# Shaping an antibody against a bacterial Aha1-like protein

A helical glutamate, surrounded by hydrophobic side chains and other acidic residues, marks the site this antibody Fv faces. The target is a bacterial Activator of Hsp90 ATPase homologue 1/2-like C-terminal domain-containing protein.

Target sequence: MSYTIKHLLHIKSSIDDVFDALTDIQKLQKWYTSETSGESKLNGNINFKFGEIDFKIQITEYEKNKKITWECVDTSLEALIGQKYTYELDENSDKTRVRYSQSAFEDQDDFYANMNYSIGKYLESLRQFCQSGVSEGFGNDGYRS

Starting antibody: VH: QVQLQESGPGLVKPSETLSLTCTVSGFKVKGYPLHWVRQAPGKGLEWLGVIIPNDFASYNTPFTSRLTISVDTSKNQFSLKLSSVTAADTAVYYCARPDKHGFEHWGQGTLVTVSS VL: EIVLTQSPDFQSVTPKEKVTITCRASQSVRNFLHWYQQKPDQSPKLLIKHANQLLSGIPSRFSGSGSGTDFTLTINSLEAEDAATYYCQQAYSSRLTFGQGTKLEIK

Folding the sequences together gives this model.
């Protein structure tokens, strides 16, 4: 059995700005986690750190202003290895619509539920960053613990 | 040098709450996934759960209603509370930490006996 | 729940003998399978991570193999100090599980 987390959100910002926030290392440092490094390009690797917890991804799909997919290639949370994280963008009136998916989970247990809430928090951080420049990523002053 | 040490009462009465603390040195609890594992006398190892500090705790399914794992970053400790214990909860309790994969660091273990 | 079944449960072995312990998972865990050694009244000790990666300080007579559902721990020339109980553990699932253990005793 395989499960997917999905979120849909609207951001009052241009599709260019939202896509830049998803791909620019310095912007990722603001909305996602302050310890972000790597190469943001197709087949590039990005390493995210949340304290001592590594989360390393490879970008496996890259369509400017349309789609980006991360694949987890290594982490201390081994259940995440091999997961795919896809952001799909389009315009919806004066907003950018973001369709997020995160797959695959083996079960809909507390781990799944916690990941579902956690990613929702980071997606709100992305939205606030793009709309008003607030930095709510892990390790930033605005981080909501 | 990484060290973990379990502490707490060795005897707990049935229906009460088992409470243990893991004191660590050589690292800060804030940065690591922190686990509890137990072993009933003469039996195998049983994973209880994990806490990722400042994020979430995840518990093995049989324990979701009875188990709480928490962290105290100021004391560099993490703890376990298991409510409504029975004789089946008699075990050696270990705290453990991975470096990245697998439990490379273990406490010495502490025996908790559930008895009237 | 991913169940890990070890074989044998118990084995009496002679020094210098080659010993093989198996671990079978109820579903694929890819290579996210670890092996531990536990001596009486001691904490478990990690021997091998991710099926075949020997930890620093563990004697080279220990090796691991397998992927998916079938895994093997091998002790190539058994030493008396290897008398212990051995556990496999999967980390593929967010719910971690251990095998039931394999106890080795020296004849």
């Amino acid at each position: 059995m395989s499960y997917t987390i999905k979120h849909l959100l609207h951001i009052k910002s241009s599709i260019d700005d939202v896509f830049d926030a998803l791909t620019d290392i310095q912007k990722l440092q603001k909305w996602y986690t302050s310890e972000t490094s790597g190469e943001s390009k197709l087949n590039g690797n990005i390493n995210f750190k949340f304290g001592e917890i590594d989360f390393k991804i490879q970008i496996t799909e890259y369509e400017k202003n349309k789609k980006i997919t991360w694949e987890c290639v290594d982490t201390s949370l081994e259940a995440l290895i091999g997961q795919k994280y896809t952001y799909e963008l389009d315009e919806n009136s004066d907003k950018t619509r973001v369709r997020y998916s995160q797959s695959a989970f083996e079960d809909q247990d507390d781990f799944y539920a916690n990941m579902n809430y956690s990613i929702g928090k980071y997606l709100e951080s992305l939205r606030q960053f793009c709309q008003s420049g607030v930095s709510e990523g892990f390790g930033n002053d605005g981080y909501r613990s | 040098q990484v060290q973990l040490q379990e502490s707490g009462p060795g005897l707990v009465k049935p229906s009460e709450t088992l409470s243990l603390t893991c004191t660590v040195s050589g690292f800060k609890v804030k940065g690591y996934p922190l686990h509890w594992v137990r072993q009933a006398p003469g039996k195998g190892l049983e994973w209880l759960g994990v806490i990722i500090p400042n994020d979430f705790a995840s518990y093995n399914t049989p324990f979701t209603s009875r188990l709480t794992i928490s962290v105290d970053t100021s004391k560099n400790q993490f703890s376990l509370k298991l409510s409504s214990v029975t004789a089946a909860d008699t075990a050696v309790y270990y705290c453990a930490r991975p470096d990245k994969h697998g439990f490379e660091h273990w406490g010495q273990g502490t025996l908790v006996t559930v008895s009237s | 729940e991913i169940v890990l079944t070890q074989s044998p449960d118990f084995q009496s072995v002679t020094p210098k003998e080659k010993v093989t312990i198996t671990c079978r998972a109820s579903q694929s865990v890819r290579n996210f399978l670890h092996w531990y050694q536990q001596k009486p009244d001691q904490s478990p000790k990690l021997l091998i991570k991710h099926a075949n990666q020997l930890l620093s300080g563990i004697p080279s007579r220990f090796s691991g193999s397998g992927s998916g559902t079938d895994f093997t721990l091998t002790i190539n020339s058994l030493e008396a100090e290897d008398a212990a109980t051995y556990y496999c553990q999967q980390a593929y699932s967010s719910r971690l599980t251990f095998g039931q253990g394999t106890k080795l005793e020296i004849k």

That glutamate is target Glu78, which initially hydrogen-bonds with light His34 and His50. Antibody residues are labelled heavy or light and numbered sequentially along each chain. Every structure and outcome here is computed, and none has been checked by experiment.

## 1. Light Tyr92→Trp

What does a larger aromatic ring do in CDR-L3? Light Tyr92→Trp is predicted to bind far more weakly. The tyrosine only grazes target Ala79 and Glu106, and with tryptophan the complex cannot be placed reliably. There may be too little room for the double ring.

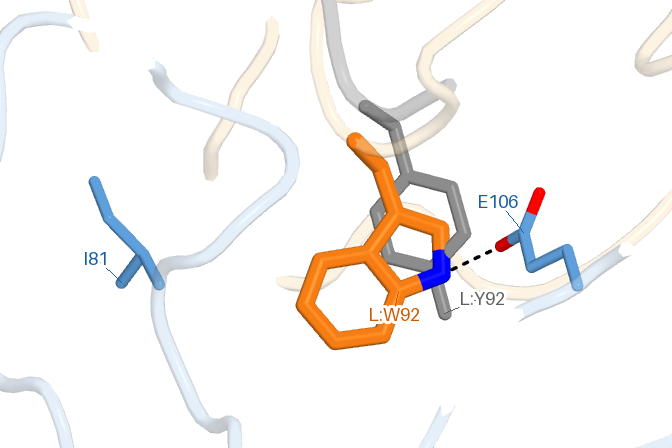
Light Tyr92→Trp, with the old side chain gray, the new one orange, and target Ile81 and Glu106 blue. In every panel, a dashed line is a polar contact in that particular model; the text goes by what most predictions agree on, which may be fewer bonds.

## 2. Light Ser93→Phe

How does light Ser93→Phe fare next door? The modelled interface deteriorates sharply. Serine hydrogen-bonds to target Glu106, whereas the variant has no dependable binding geometry. A bulky, rigid ring probably fits poorly beside that carboxylate.

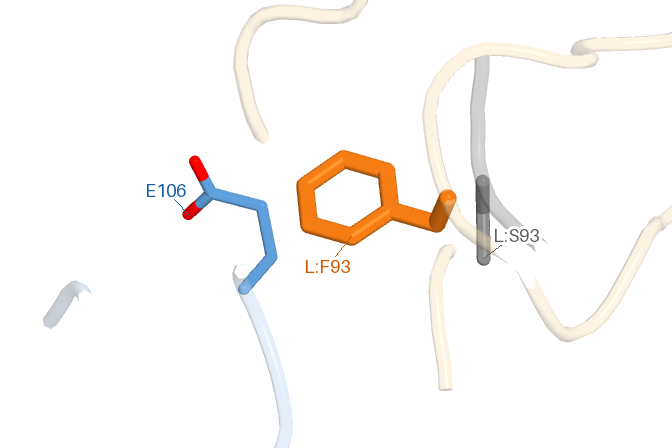
Light Ser93→Phe beside target Glu106.

## 3. Heavy Gly102→His

What happens when a CDR-H3 glycine gains a side chain? Heavy Gly102→His comes out far behind in the prediction. Glycine brushes target Glu78, and histidine leaves the antibody's placement uncertain. The loop may need glycine's small size or backbone freedom.

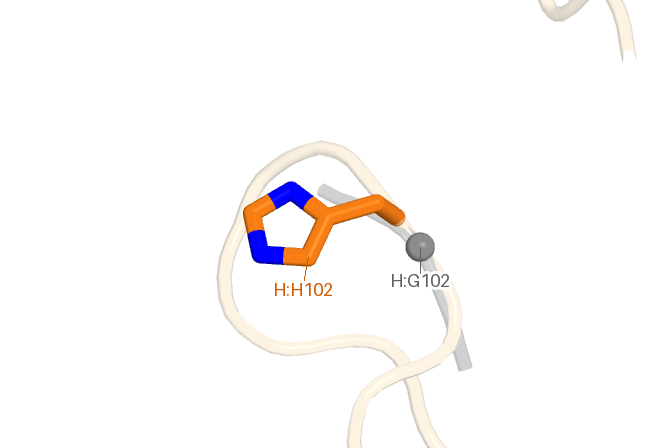
Heavy Gly102→His, with no target residue near enough to draw.

## 4. Light Arg30→His and Ser94→Phe

What follows from pairing light Arg30→His in CDR-L1 with light Ser94→Phe in CDR-L3? Predicted binding stays about level, and neither swap is kept.

Histidine loses arginine's hydrogen bond to the target Ile81 backbone. Phenylalanine gives up serine's bond to target Asp109, still rests on Phe111 and reaches Ala79. The backbone bond between heavy Gly31 and target Glu52 also disappears. Added hydrophobic contact may offset these losses, but the swaps cannot be judged separately.

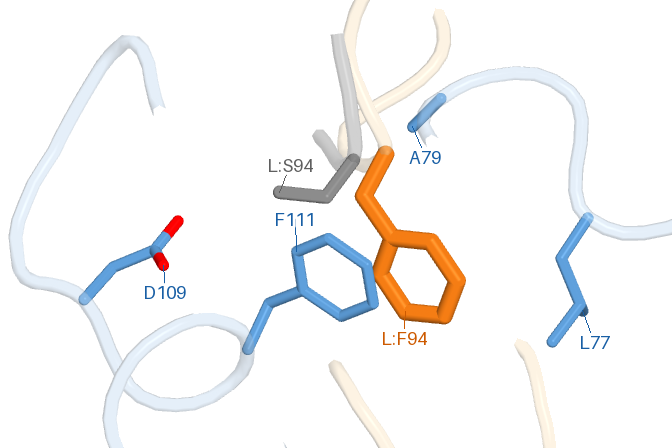
Light Ser94→Phe among target Leu77, Ala79, Asp109 and Phe111.

## 5. Light Ala91→His

How does CDR-L3 respond to light Ala91→His? Binding is predicted to be much weaker. Alanine's methyl group lies against target Glu78, while the histidine variant yields no trustworthy arrangement. Histidine can bond to glutamate, but here it plausibly crowds an already occupied space.

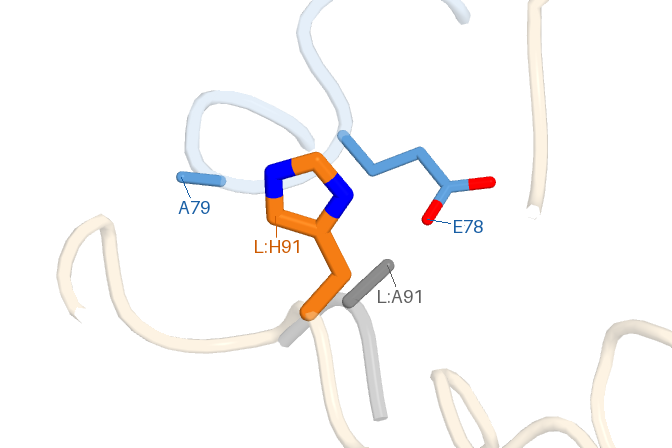
Light Ala91→His near target Glu78 and Ala79.

## 6. Heavy Phe56→Ser

What does removing a CDR-H2 ring do? Heavy Phe56→Ser roughly ties in the prediction, so the start remains the working design. Phenylalanine lies across target Phe111, Asn114 and Met115, while serine meets only Asn114. The contacts do not explain why losing that packing costs so little.

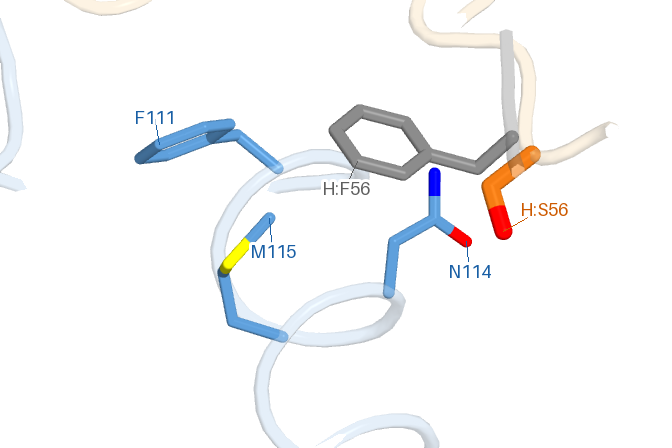
Heavy Phe56→Ser facing target Phe111, Asn114 and Met115.

## 7. Light Phe32→Ile

What if a branched side chain replaces a ring in CDR-L1? Light Phe32→Ile is predicted to bind far more tightly and enters the working design.

Phenylalanine rests on target Ile81, and isoleucine keeps that hydrophobic contact while also fitting against Glu78. Its smaller shape may let the light chain settle more snugly. The gain comes despite lost hydrogen bonds from heavy Gly31 and His101 to the backbones of target Glu52 and Thr75, respectively.

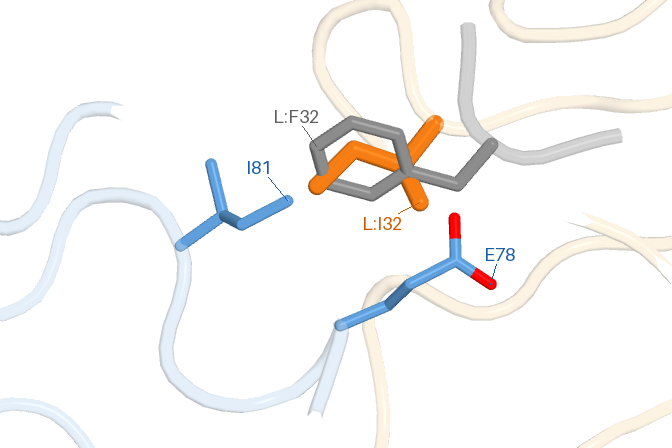
Light Phe32→Ile with target Glu78 and Ile81.

## 8. Light Ser93→Val

Where does light Ser93→Val in CDR-L3 leave the design? The modelled interface is about as good as before, and serine stays. In this working design serine only skims target Ala79 and Glu106. Valine presses against Glu106, but light Gln27 loses its hydrogen bond to that residue, possibly an even trade.

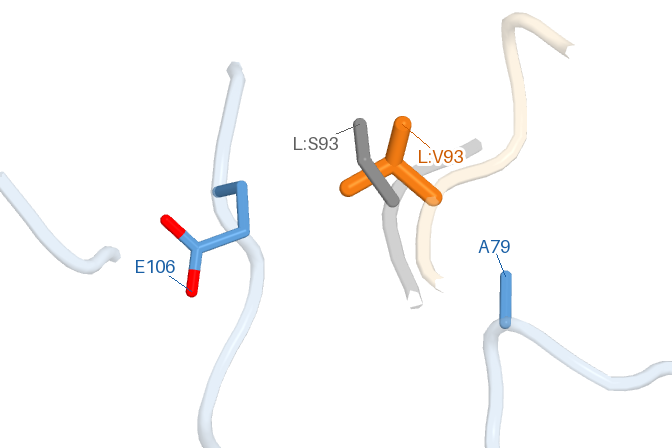
Light Ser93→Val near target Ala79 and Glu106.

## 9. Light Arg95→Lys

Does the kind of positive side chain matter in CDR-L3? Light Arg95→Lys hardly shifts predicted binding and is set aside. Arginine has no consistent target partner here, and lysine just reaches target Asp109. Hydrogen bonds from light Gln27 to target Glu106 and from light Ser94 to target Asp109 vanish, suggesting that neither is essential.

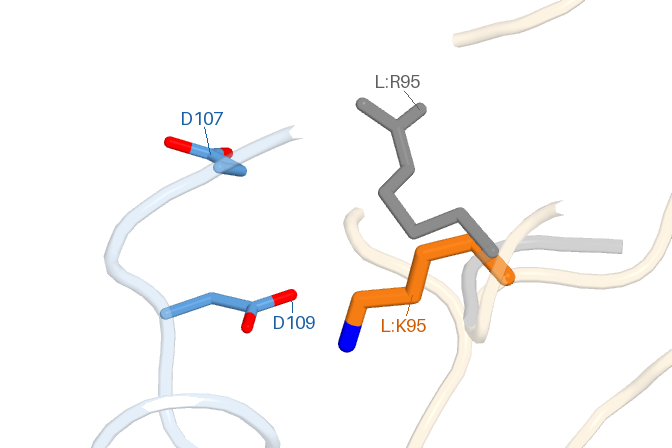
Light Arg95→Lys with target Asp107 and Asp109.

## 10. Heavy Ser58→Tyr and light Tyr92→Ala

What comes of adding a ring in CDR-H2 while removing one in CDR-L3? With heavy Ser58→Tyr and light Tyr92→Ala, the modelled interface improves, and both swaps carry forward.

The new heavy tyrosine turns a glancing contact with target Phe111 into packing, as suits aromatic neighbours. The light alanine gives up the hydrogen bond and packing that its predecessor now makes with target Glu106, and only grazes Ala79 and Glu106. Heavy Gly31 and light Arg30 regain their bonds to the target backbone. Neither swap is tested alone, so the credit belongs to the pair.

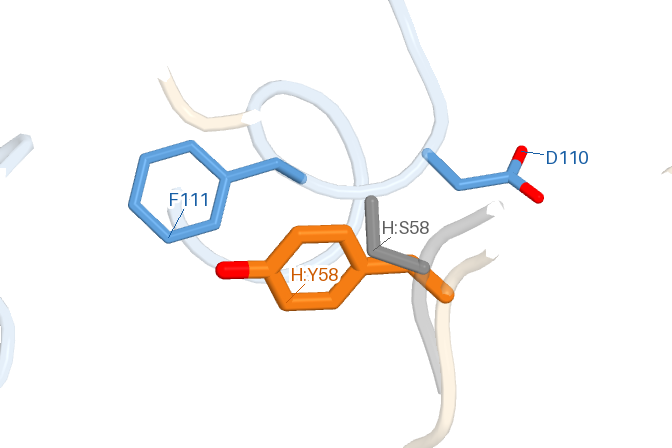
Heavy Ser58→Tyr beside target Asp110 and Phe111.

## 11. Light Ser94→Asn

How does an amide compare with a hydroxyl in CDR-L3? Light Ser94→Asn comes out about even in the prediction and is not retained. Both residues hydrogen-bond to target Asp109 and sit against Phe111, so these small polar groups seem to do the same job.

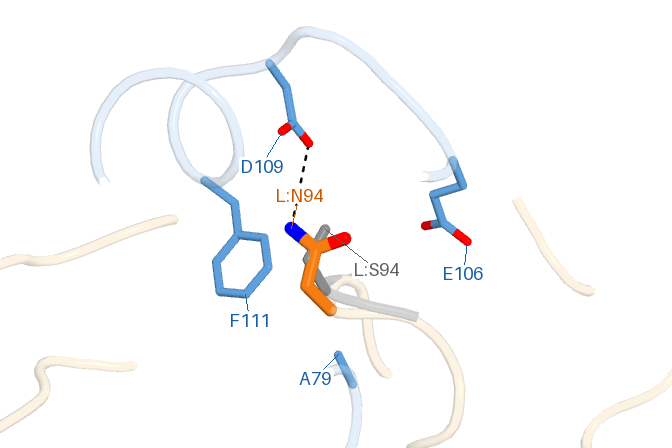
Light Ser94→Asn among target Ala79, Glu106, Asp109 and Phe111.

## 12. Light Ser93→Met

What about a long, flexible side chain in the same loop? Light Ser93→Met leaves predicted affinity essentially unchanged, so serine remains. Packing against target Glu106 replaces a hydrogen bond to it. Since valine is also tolerated, phenylalanine's trouble probably lies in its rigid bulk, although it is tested in an earlier design.

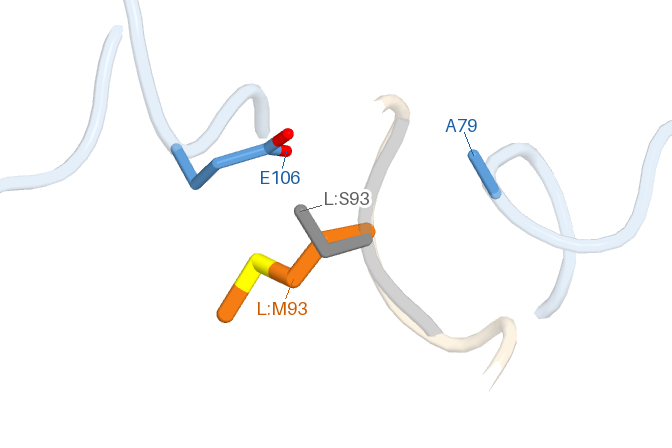
Light Ser93→Met next to target Ala79 and Glu106.

## 13. Heavy Pro33→Arg

What does heavy Pro33→Arg do in CDR-H1? The modelled interface holds roughly steady, and proline stays. Arginine preserves the packing on target Ile53, leans on Ser76 and bonds to its backbone. Heavy His101 regains its bond to target Thr75, while heavy Gly31 loses its bond to target Glu52. Giving up proline's rigidity may cancel any benefit.

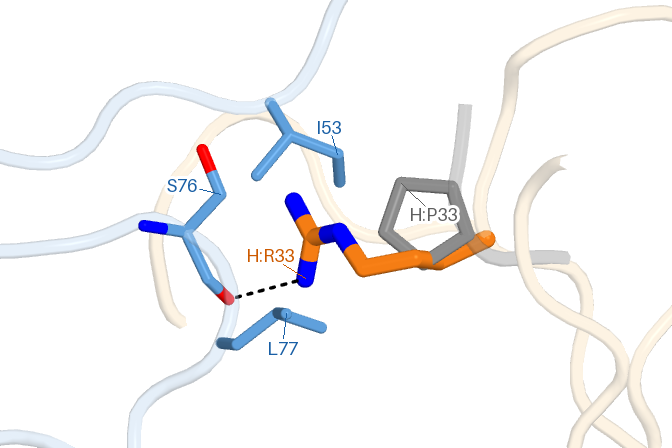
Heavy Pro33→Arg with target Ile53, Ser76 and Leu77.

## 14. Heavy Lys28→Thr

How does removing a CDR-H1 charge play out? Heavy Lys28→Thr is predicted to bind about equally well and is not adopted. Neither residue holds a lasting target contact, which probably explains the indifference, although heavy Gly31 again loses its bond to target Glu52.

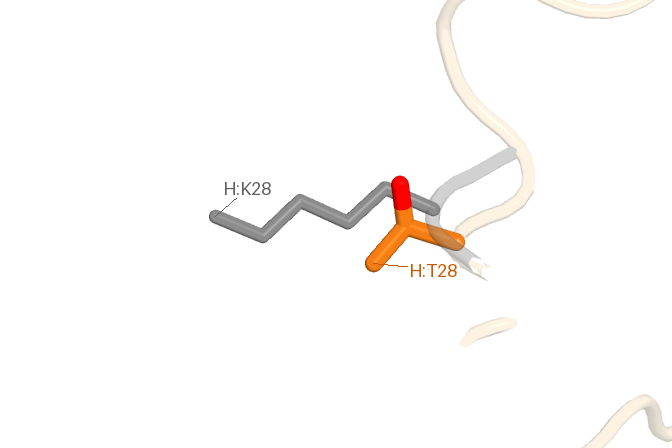
Heavy Lys28→Thr, with no target residue within drawing range.

## 15. Heavy Ile52→Phe

What if a ring replaces a branched side chain in CDR-H2? Heavy Ile52→Phe comes out ahead in the prediction and joins the working design.

By this round, isoleucine only brushes target Leu77, Asn114 and Met115. Phenylalanine settles against Leu77, plausibly filling a hydrophobic gap. Elsewhere, light Ser94 trades its hydrogen bond to target Asp109 for one from its backbone to target Glu106, and heavy Gly31 releases target Glu52.

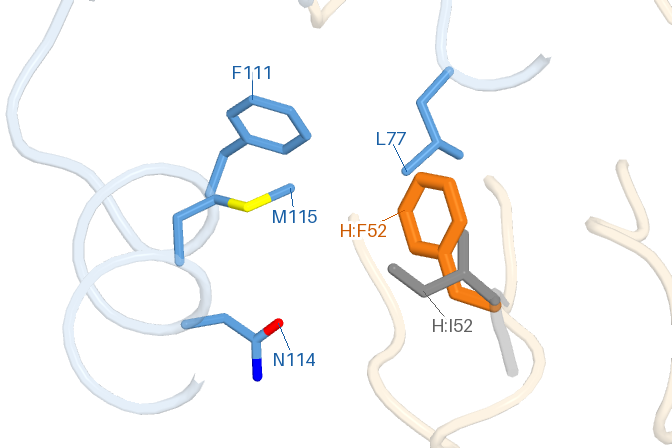
Heavy Ile52→Phe among target Leu77, Phe111, Asn114 and Met115.

## 16. Heavy Asn54→Asp and Asp99→Glu

How do heavy Asn54→Asp in CDR-H2 and heavy Asp99→Glu in CDR-H3 fare together? Predicted binding scarcely moves, and neither is kept. At heavy position 54, a hydrogen bond to target Asn114 fades to a faint touch, while neither acid at position 99 steadily engages the target. Heavy His101 recovers its bond to the target Thr75 backbone, perhaps compensating.

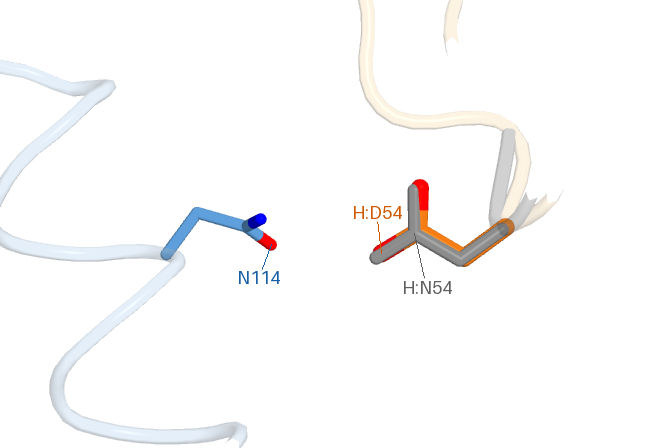
Heavy Asn54→Asp beside target Asn114.

## The resulting design

The best design overall is that of round 15, carrying light Phe32→Ile and Tyr92→Ala with heavy Ile52→Phe and Ser58→Tyr. It is predicted to bind far more tightly than the start, through a confidently modelled interface.

Final antibody: VH: QVQLQESGPGLVKPSETLSLTCTVSGFKVKGYPLHWVRQAPGKGLEWLGVIFPNDFAYYNTPFTSRLTISVDTSKNQFSLKLSSVTAADTAVYYCARPDKHGFEHWGQGTLVTVSS VL: EIVLTQSPDFQSVTPKEKVTITCRASQSVRNILHWYQQKPDQSPKLLIKHANQLLSGIPSRFSGSGSGTDFTLTINSLEAEDAATYYCQQAASSRLTFGQGTKLEIK

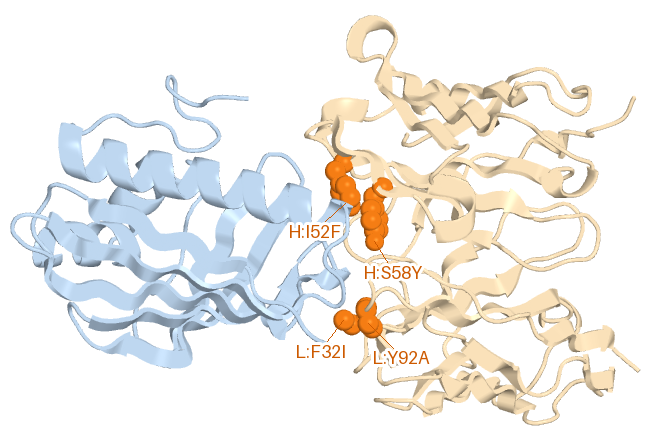
The whole final complex, with the target pale blue, the antibody pale orange and the changed side chains as orange spheres.

## What this target wants

The predictions favor designs that meet the target's acids with hydrogen-bond donors and positive charges. Light His34 and His50 engage target Glu78, heavy Lys100 forms salt bridges with target Asp54 and Asp74, and heavy His101 also bonds to Asp74. These positions are never varied, so their importance is inferred. Light Ser93, Ser94 and Arg95 meet target Glu106 and Asp109 but tolerate some substitution.

The predicted gains appear to follow shape. They favor a branched aliphatic residue at light 32 against target Glu78 and Ile81, and an aromatic ring at heavy 52 against target Leu77. Tyrosine at heavy 58, which ends up on target Phe111 and bonded to Asp109, is favored together with alanine at light 92.

The models argue against large rings near target Glu78 and Glu106: histidine at light 91 or heavy 102, tryptophan at light 92 and phenylalanine at light 93. The favored design keeps all of these positions small.